A small serine sat among glutamates and arginines on a helical face of the target, a GntR family transcriptional regulator from Paracoccaceae, and a nanobody was modelled against that face. No binding measurements entered this work; every structure and outcome was a prediction.

Target sequence: MPDLDADPVAPSETSAPAPQGPLHEQVFRRLSADLMAGRFAAGQKLPLRALAVEMGTSLMPVRDAVQRLESLGALVSTPGRTMMVPQLSSEERADLIRLRMLLETETVHAAAERRSEEDLADLSEDNAAMRIAAERGDTTAFLAANLRFHRGLAAAARIHFLEALLDPLWMRLGPVVRELTPDRANMLRTTDYHDQILRALLRRDGAAAQAALSADVMDGVQAITAGALPQG

Starting nanobody: QVQLVESGGGLVQPGGSLRLSCVDSRSISGYDLMNWYRQAPGKERELVAALVIGDVGVYADSVKGRFTISRDNAKNTVYLQMRDLKPEDTAVYYCNLLLLLSSGGDPWGQGTQVTVSS

The predicted pose of the binder on its target:
């Protein structure tokens, strides 16, 4: 019986290596960071073979990583079975911001109380990198540093489960913020809000930290919901 | 009120070195962020080096490996050591403090000219 189901690959499965832990995890971590930092556009297709070539690996670790991203809602499959970055409606974008606000205001309140001196140093470094990128109009570097800043706030909060809740939200938001193509004035204003967050954290003032983060997020909401509004 | 005075600019050939100084009239806090900006004619001002909390230097890609920011608290001075200078480094250089412990203005110096020409 001729059968195309017969697998022509006969790897050393009787001596199969340990699970492919580090490689598929490396691919997952890299793709997650790229999504969150806005390195992929909304609606961009991510063919598995192209990703495997780019990452210097076989198809299996890439397939495992993108399936995991699909289960988190950060990627969607297309009818051709190619993974794609989701295109979010205005309502979905507003709901992401609402959930961000709920989680991140608690984050910065706790971060103000629990941050270390090392947390302050890391946050100030990331905001300086953001300002350098903003002044050059380097949106890619700006978004990457902004992600590091917000992840640094989450780490400083010392709340179990927090990053696992926030990461999928940031994975969905990254492509949206990239599409908005924030101008230099918008990017610099973001760094000013982050300086206000740093001032609050330095003083361990949770309420001031919440106010500064709320202003940062709400400024982004205007850009997301109203399109090209003037910056000031 | 904080007053910042820059010095050390000048004319230099490509590949040369300069050290800029920025003297603060008062003591510098470990939480004051120290910045060097530059502005070339007809361009926006850009941050090229920052000394952040913990005395970590952060640099624009165009100057990484060539510029070093540092401070000497005993002299209330921030330095920008510039090496391997290129014509595109020609600009007015400004120092700036970001005063994290106070609300209010972030003081700027008057600037010092750096010209790199063959």
């Amino acid at each position: 019986m001729p059968d195309l189901d017969a697998d022509p690959v006969a790897p050393s499965e009787t001596s199969a290596p340990a699970p492919q832990g580090p490689l598929h995890e490396q691919v997952f971590r890299r793709l997650s960071a790229d999504l969150m930092a806005g390195r992929f556009a909304a609606g961009q297709k991510l063919p598995l073979r192209a990703l495997a070539v780019e990452m210097g690996t076989s198809l299996m670790p890439v397939r495992d990583a993108v399936q995991r991203l699909e289960s988190l809602g950060a990627l969607v499959s297309t009818p051709g079975r190619t993974m794609m970055v989701p295109q979010l409606s205005s309502e979905e974008r507003a709901d992401l911001i609402r959930l961000r606000m709920l989680l991140e205001t608690e984050t910065v309140h706790a971060a103000a109380e629990r941050r270390s001196e090392e947390d302050l140093a890391d946050l100030s470094e990331d905001n300086a990198a953001m300002r350098i990128a903003a002044e050059r109009g380097d949106t890619t570097a700006f978004l990457a540093a902004n992600l590091r800043f917000h992840r640094g706030l989450a780490a400083a909060a010392r709340i179990h489960f927090l990053e696992a809740l926030l990461d999928p939200l940031w994975m969905r938001l990254g492509p949206v913020v990239r599409e908005l193509t924030p101008d230099r004035a918008n990017m610099l204003r973001t760094t000013d809000y982050h300086d206000q967050i740093l001032r609050a954290l330095l003083r361990r003032d949770g309420a001031a930290a919440q106010a500064a983060l709320s202003a940062d997020v709400m400024d982004g909401v205007q850009a997301i919901t109203a399109g090209a509004l003037p910056q000031g | 009120q904080v007053q910042l005075v820059e010095s050390g600019g000048g004319l230099v050939q490509p590949g040369g070195s300069l050290r800029l100084s920025c003297v603060d009239s008062r003591s510098i806090s470990g939480y004051d962020l120290m910045n060097w900006y530059r502005q070339a004619p007809g361009k926006e001002r850009e941050l090229v080096a920052a000394l952040v909390i913990g005395d970590v230097g952060v640099y624009a890609d165009s100057v990484k490996g060539r510029f070093t920011i540092s401070r000497d608290n005993a002299k209330n001075t921030v330095y920008l050591q510039m090496r391997d200078l290129k014509p595109e480094d020609t600009a007015v250089y400004y120092c700036n403090l970001l005063l994290l412990l106070s609300s209010g203005g972030d003081p700027w110096g008057q600037g010092t000219q750096v010209t790199v020409s063959s």

Numbering ran sequentially along each chain, with no antibody scheme applied. That serine, the target's S124, lay with L120, A121, E125 and A128 beneath the nanobody's CDR2. Y31 of CDR1 reached the target's E117 and L202, CDR3 lay along D195, R199, L202 and R203, and the framework met R131, I132, E135, R136 and R184. This design began as the current lead.

The first candidate, with I53L, G54F, L98K and L101A, was computed to be strongly unfavorable. I53 had packed against the target's L120, A121 and S124, L98 against D195 and L101 against L202, while G54 had no steady partner. The candidate could not be placed reliably on the target. Bulk at the glycine or a charge at position 98 may have disturbed the loops, but the substitutions could not be judged separately.

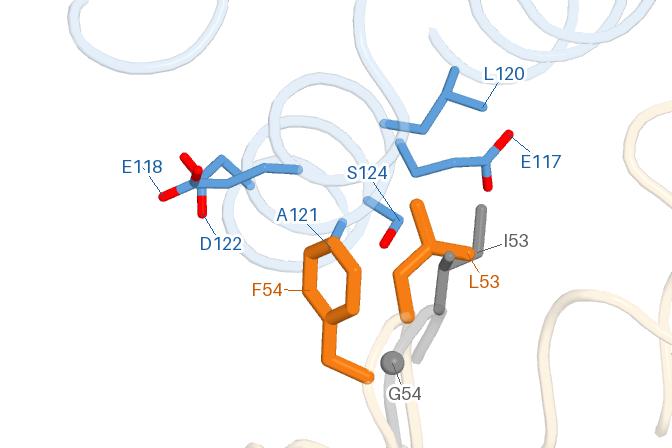
I53L and G54F overlaid on the earlier pose near the target's L120, A121 and S124, with old side chains in gray, new ones in orange and target residues in blue. These views use one predicted model apiece and draw its polar contacts as dashes; the text goes by what most predictions agree on, which may be fewer bonds.

Combining G30R, L98K, S102P and G105P was computed to be very unfavorable, and no dependable pose emerged. Neither glycine had held a lasting contact, and S102 had only grazed the target's R199 and R203. A lysine at position 98 could in principle pair with the target's D195, but it would also face nearby arginines, and the prolines would restrict the CDR3 backbone.

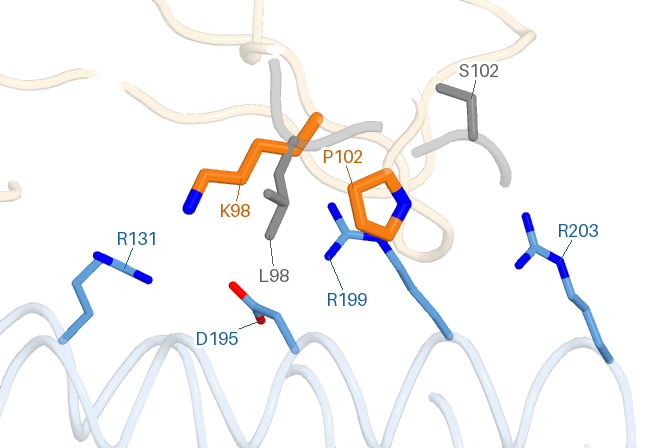
S102P and L98K overlaid on the earlier pose, with the target's R131, D195, R199 and R203.

Y31H, A50I, L98D and L100V together were computed to be highly unfavorable. Y31 had hydrogen-bonded to the target's E117 and rested on L202, A50 had brushed A128, and L100 had lain against R199. The new pose was too uncertain to interpret. Shorter side chains at positions 31 and 100 may have fallen short of their partners, and an aspartate at 98 could have been repelled by the target's D195.

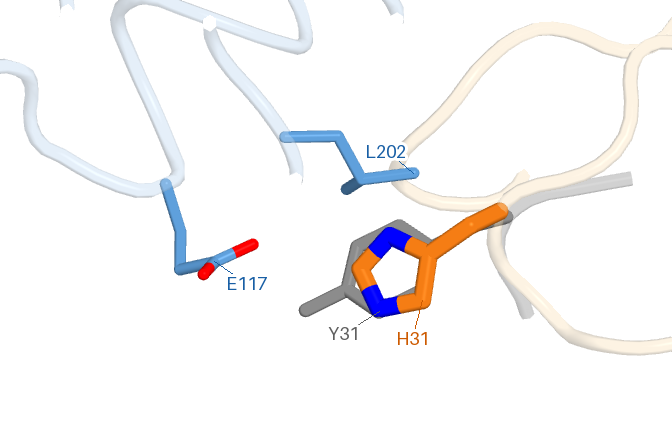
Y31H beside the target's E117 and L202.

The single substitution L99D was computed to be unfavorable by a wide margin. L99 had made only glancing contact with the target's R199, yet the aspartate left the nanobody without a settled pose. So small a contact did not explain the loss; the leucine may instead have supported the shape of CDR3.

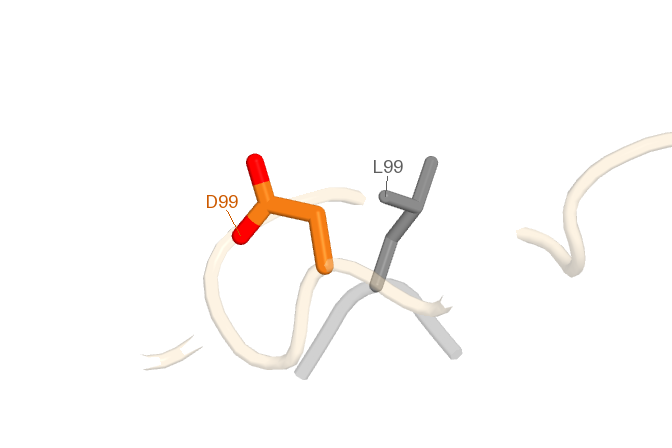
L99D overlaid on the earlier pose, with no target residue close enough to be drawn.

For V52K, V58R, L100K and S102Y, the computed effect was strongly unfavorable. V52 had packed on the target's S124 and E125, and V58 on E125, A128, A129 and I132. No trustworthy placement remained. Although E125 offered an opposite charge, long basic side chains plausibly fitted poorly where compact valines had sat, and a lysine at position 100 would have faced the target's R199.

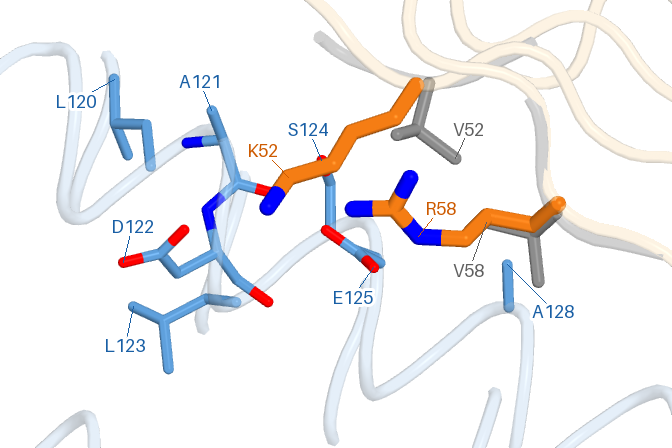
V58R and V52K overlaid on the earlier pose near the target's S124, E125 and A128.

V56T in CDR2 was computed to be favorable, and this candidate became the current lead. Valine and threonine both only skimmed the target's E125, so the contacts did not account for the gain. Threonine kept the branched shape of valine while adding a hydroxyl, which may have suited a position at the edge of the interface.

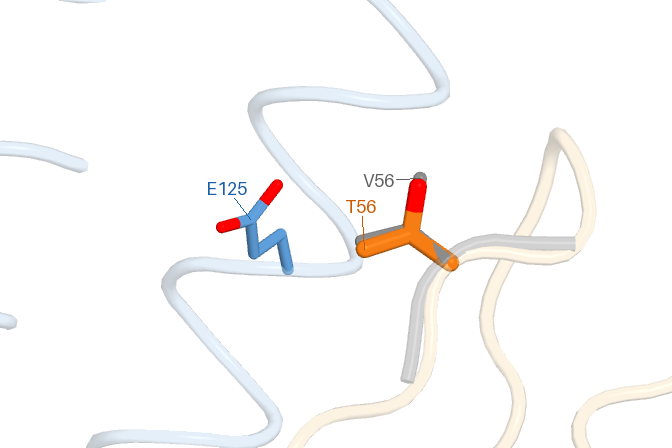
V56T next to the target's E125.

On the new lead, L99D was computed to be very unfavorable. Here L99 had formed a backbone hydrogen bond to the target's R199, and the candidate again lacked a reliable pose. Aspartate has the same backbone groups, so the result suggested that the side chain mattered indirectly, perhaps by holding the loop in position.

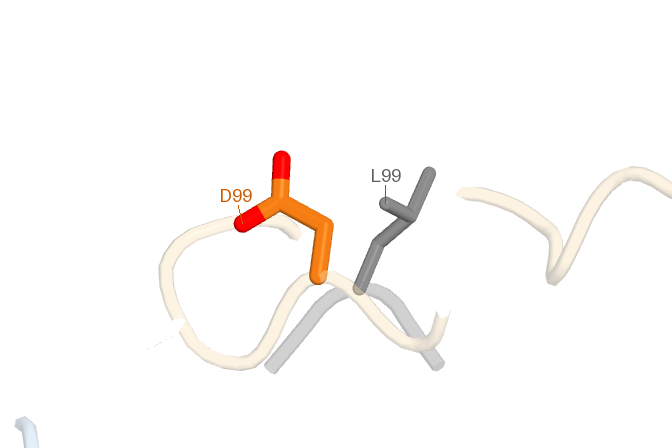
L99D, with no target residue near enough to appear.

A candidate carrying Y31F, L33V, L101I and S102R was computed to be sharply unfavorable. In the current lead, L33 had packed on the target's S124 and L101 on L202, and the backbone of S102 had bonded to R199. The pose became uncertain. Phenylalanine lacked the hydroxyl with which Y31 could bond to E117, and the new arginine would have approached R199, though neither change was tested alone.

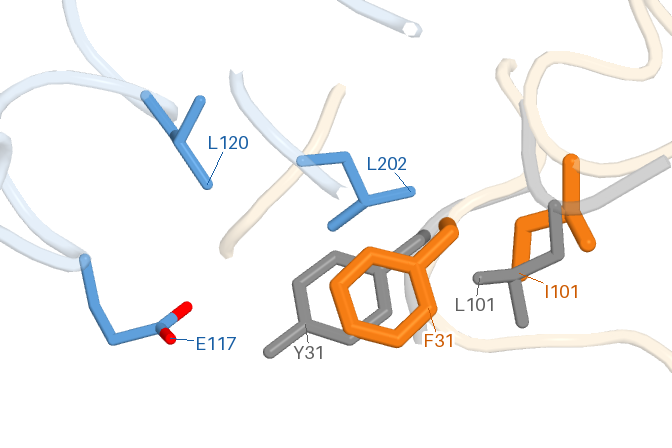
Y31F and L101I with the target's E117, L120 and L202.

S102Q was computed to be about neutral and was not kept. The serine's backbone hydrogen bond to the target's R199 disappeared, and glutamine found no steady replacement. That bond therefore appeared to be dispensable.

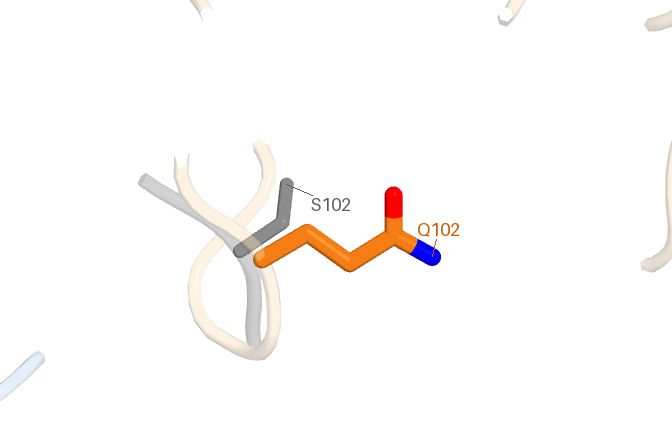
S102Q, with no target residue within drawing range.

L98I was computed to be strongly favorable and joined V56T in the current lead. Isoleucine packed on the target's D195 just as leucine had, while over in CDR2, V58 regained its packing on I132. The two isomers differ only in where the side chain branches. Branching next to the backbone favors an extended conformation, so isoleucine may have steadied the base of CDR3 and, with it, the seating of the whole nanobody.

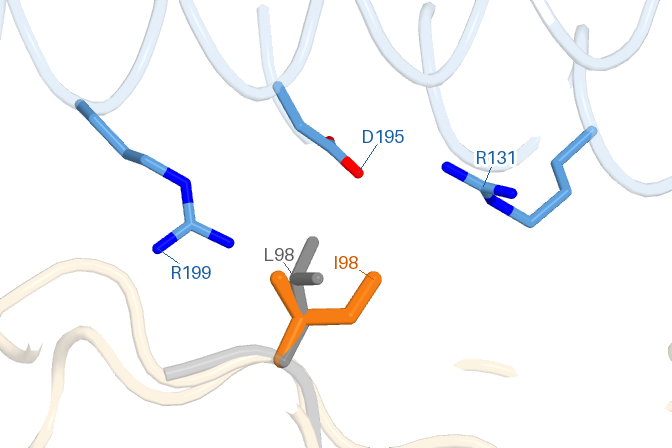
L98I among the target's R131, D195 and R199.

I53L on its own was computed to be highly unfavorable. Like isoleucine, leucine packed on the target's L120, A121 and S124 and kept the backbone hydrogen bond to S124, so the partners alone did not explain the drop. The branching of isoleucine may have fitted this patch, or the CDR2 turn, more closely. The result also offered a possible reason for the fate of the first candidate, which had included I53L.

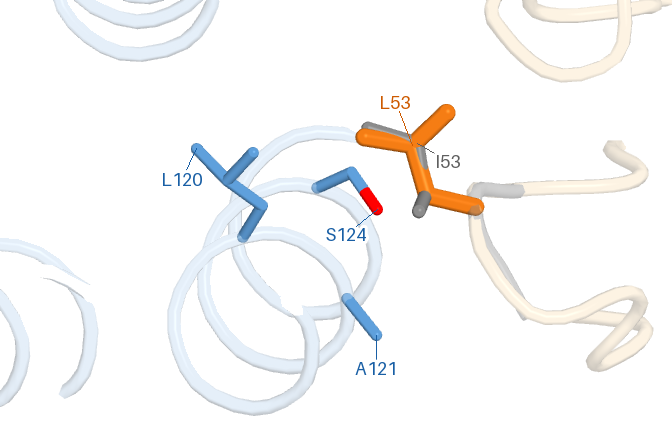
I53L against the target's L120, A121 and S124.

With G105P, the computed effect was essentially neutral, and the current lead stood. Neither glycine nor proline engaged the target steadily. This part of CDR3 seemed to accept a rigid backbone, making G105P a less likely culprit in the earlier combination that contained it.

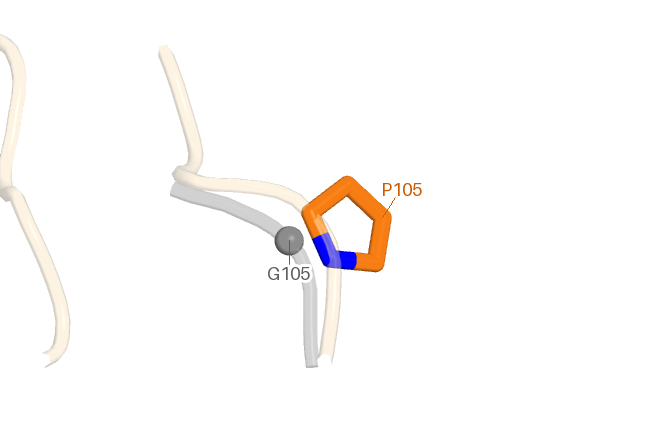
G105P, with no target residue close enough to be shown.

The set V52H, I98L, L99Y and L101W was computed to be heavily unfavorable. It undid the helpful substitution at position 98 and introduced rings where aliphatic residues had met the target's S124 and E125 (V52), R199 (L99) and L202 (L101). No convincing pose was found. Crowding was a plausible cause, but it could not be separated from the loss of I98.

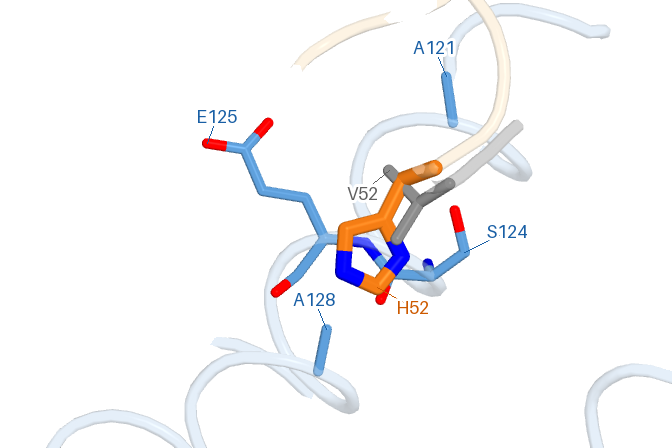
V52H overlaid on the earlier pose, with the target's A121, S124, E125 and A128.

S103G was computed to make no appreciable difference and was set aside. The serine had no consistent partner, and glycine came only into faint contact with the target's R199. Like positions 102 and 105, this one appeared to contribute little.

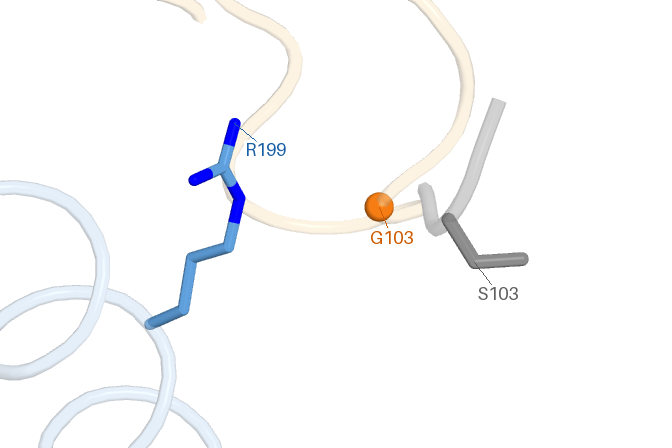
S103G near the target's R199.

Together, I53L, L99V, L101A and S102T were computed to be strongly unfavorable. The backbones of L99 and S102 had bonded to the target's R199, L101 had covered L202, and I53 had occupied the patch beside S124. The candidate had no well-defined pose. I53L, already costly alone, was the leading suspect, although shortening the CDR3 leucines may have contributed.

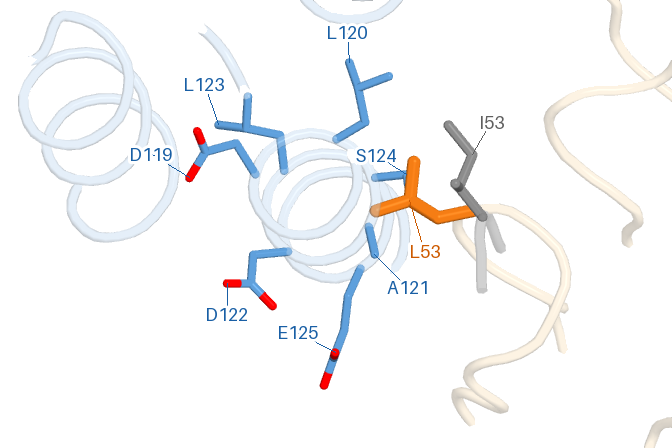
I53L overlaid on the earlier pose, beside the target's D119 through E125.

The combination of I28L, L33I, T56I and L101A was computed to be favorable, and it became the current lead. I56 packed on the target's E125, which threonine had merely grazed. Position 28 stayed without a steady contact, and position 33 kept a light touch on S124 while losing one on D195. A101 retained little of the leucine's packing on L202. The closer fit at position 56 was a plausible source of the gain, but no substitution was isolated. L101A, present in earlier unfavorable sets, was tolerated in this one.

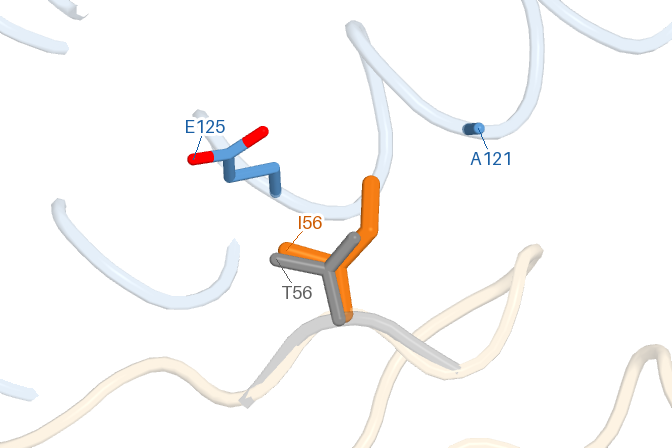
T56I with the target's A121 and E125.

Y31L, V52I, G54M and S102D were jointly computed to be very unfavorable, leaving no credible pose. Leucine could not reproduce the hydrogen bond from Y31 to the target's E117. Larger residues at positions 52 and 54 may have crowded the helix where V52 had packed on S124 and E125 and G54 had skirted A121. Any attraction between D102 and the target's R199 did not rescue the set.

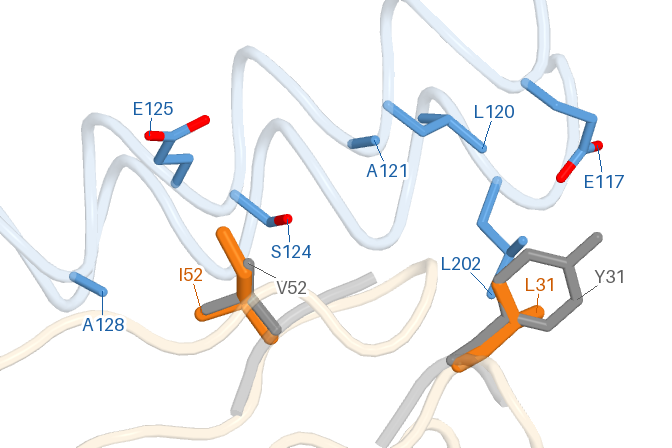
Y31L and V52I overlaid on the earlier pose near the target's E117, S124, E125 and L202.

The best design overall was the candidate that added I28L, L33I, T56I and L101A to the L98I lead. Relative to the start it carried I28L, L33I, V56I, L98I and L101A, and it was computed to be far more favorable, with a confidently predicted interface.

Final nanobody: QVQLVESGGGLVQPGGSLRLSCVDSRSLSGYDIMNWYRQAPGKERELVAALVIGDIGVYADSVKGRFTISRDNAKNTVYLQMRDLKPEDTAVYYCNLILLASSGGDPWGQGTQVTVSS

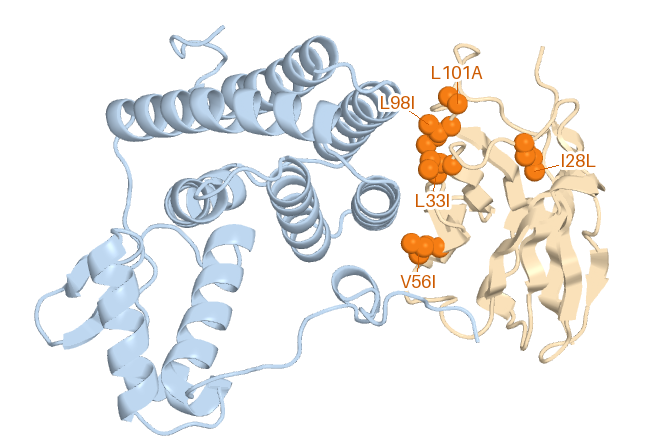
The whole final complex, with the target in pale blue, the nanobody in pale orange and side chains that differ from the start as orange spheres.

The predictions favored compact, branched, nonpolar side chains laid along the target's helices. In CDR2, V52, I53, I56 and V58 covered the surface from the target's L120 to I132, with I53 also bonding to S124 through its backbone. In CDR3, I98 packed on D195 and L100 on D195 and L198. The clearest preferences were for isoleucine over leucine at positions 53 and 98. Y31 supplied a hydroxyl for the target's E117 and a ring for L202, although it was only ever replaced alongside other substitutions. The framework, never varied at these contacts, completed the interface: Y37 packed on the target's E135 and L47 on R131 and I132, E44 and E46 formed salt bridges with R184 and R136, and the backbone of R45 bonded to R184.

The predictions argued most directly against leucine at position 53 and aspartate at 99. Charged or bulky replacements at 52, 54, 58, 98 and 100 were disfavored too, but only within combinations. Positions 102, 103 and 105 each accepted a substitution without gain. Despite the many charges on this face, the modelled improvements came from modest changes to uncharged side chains.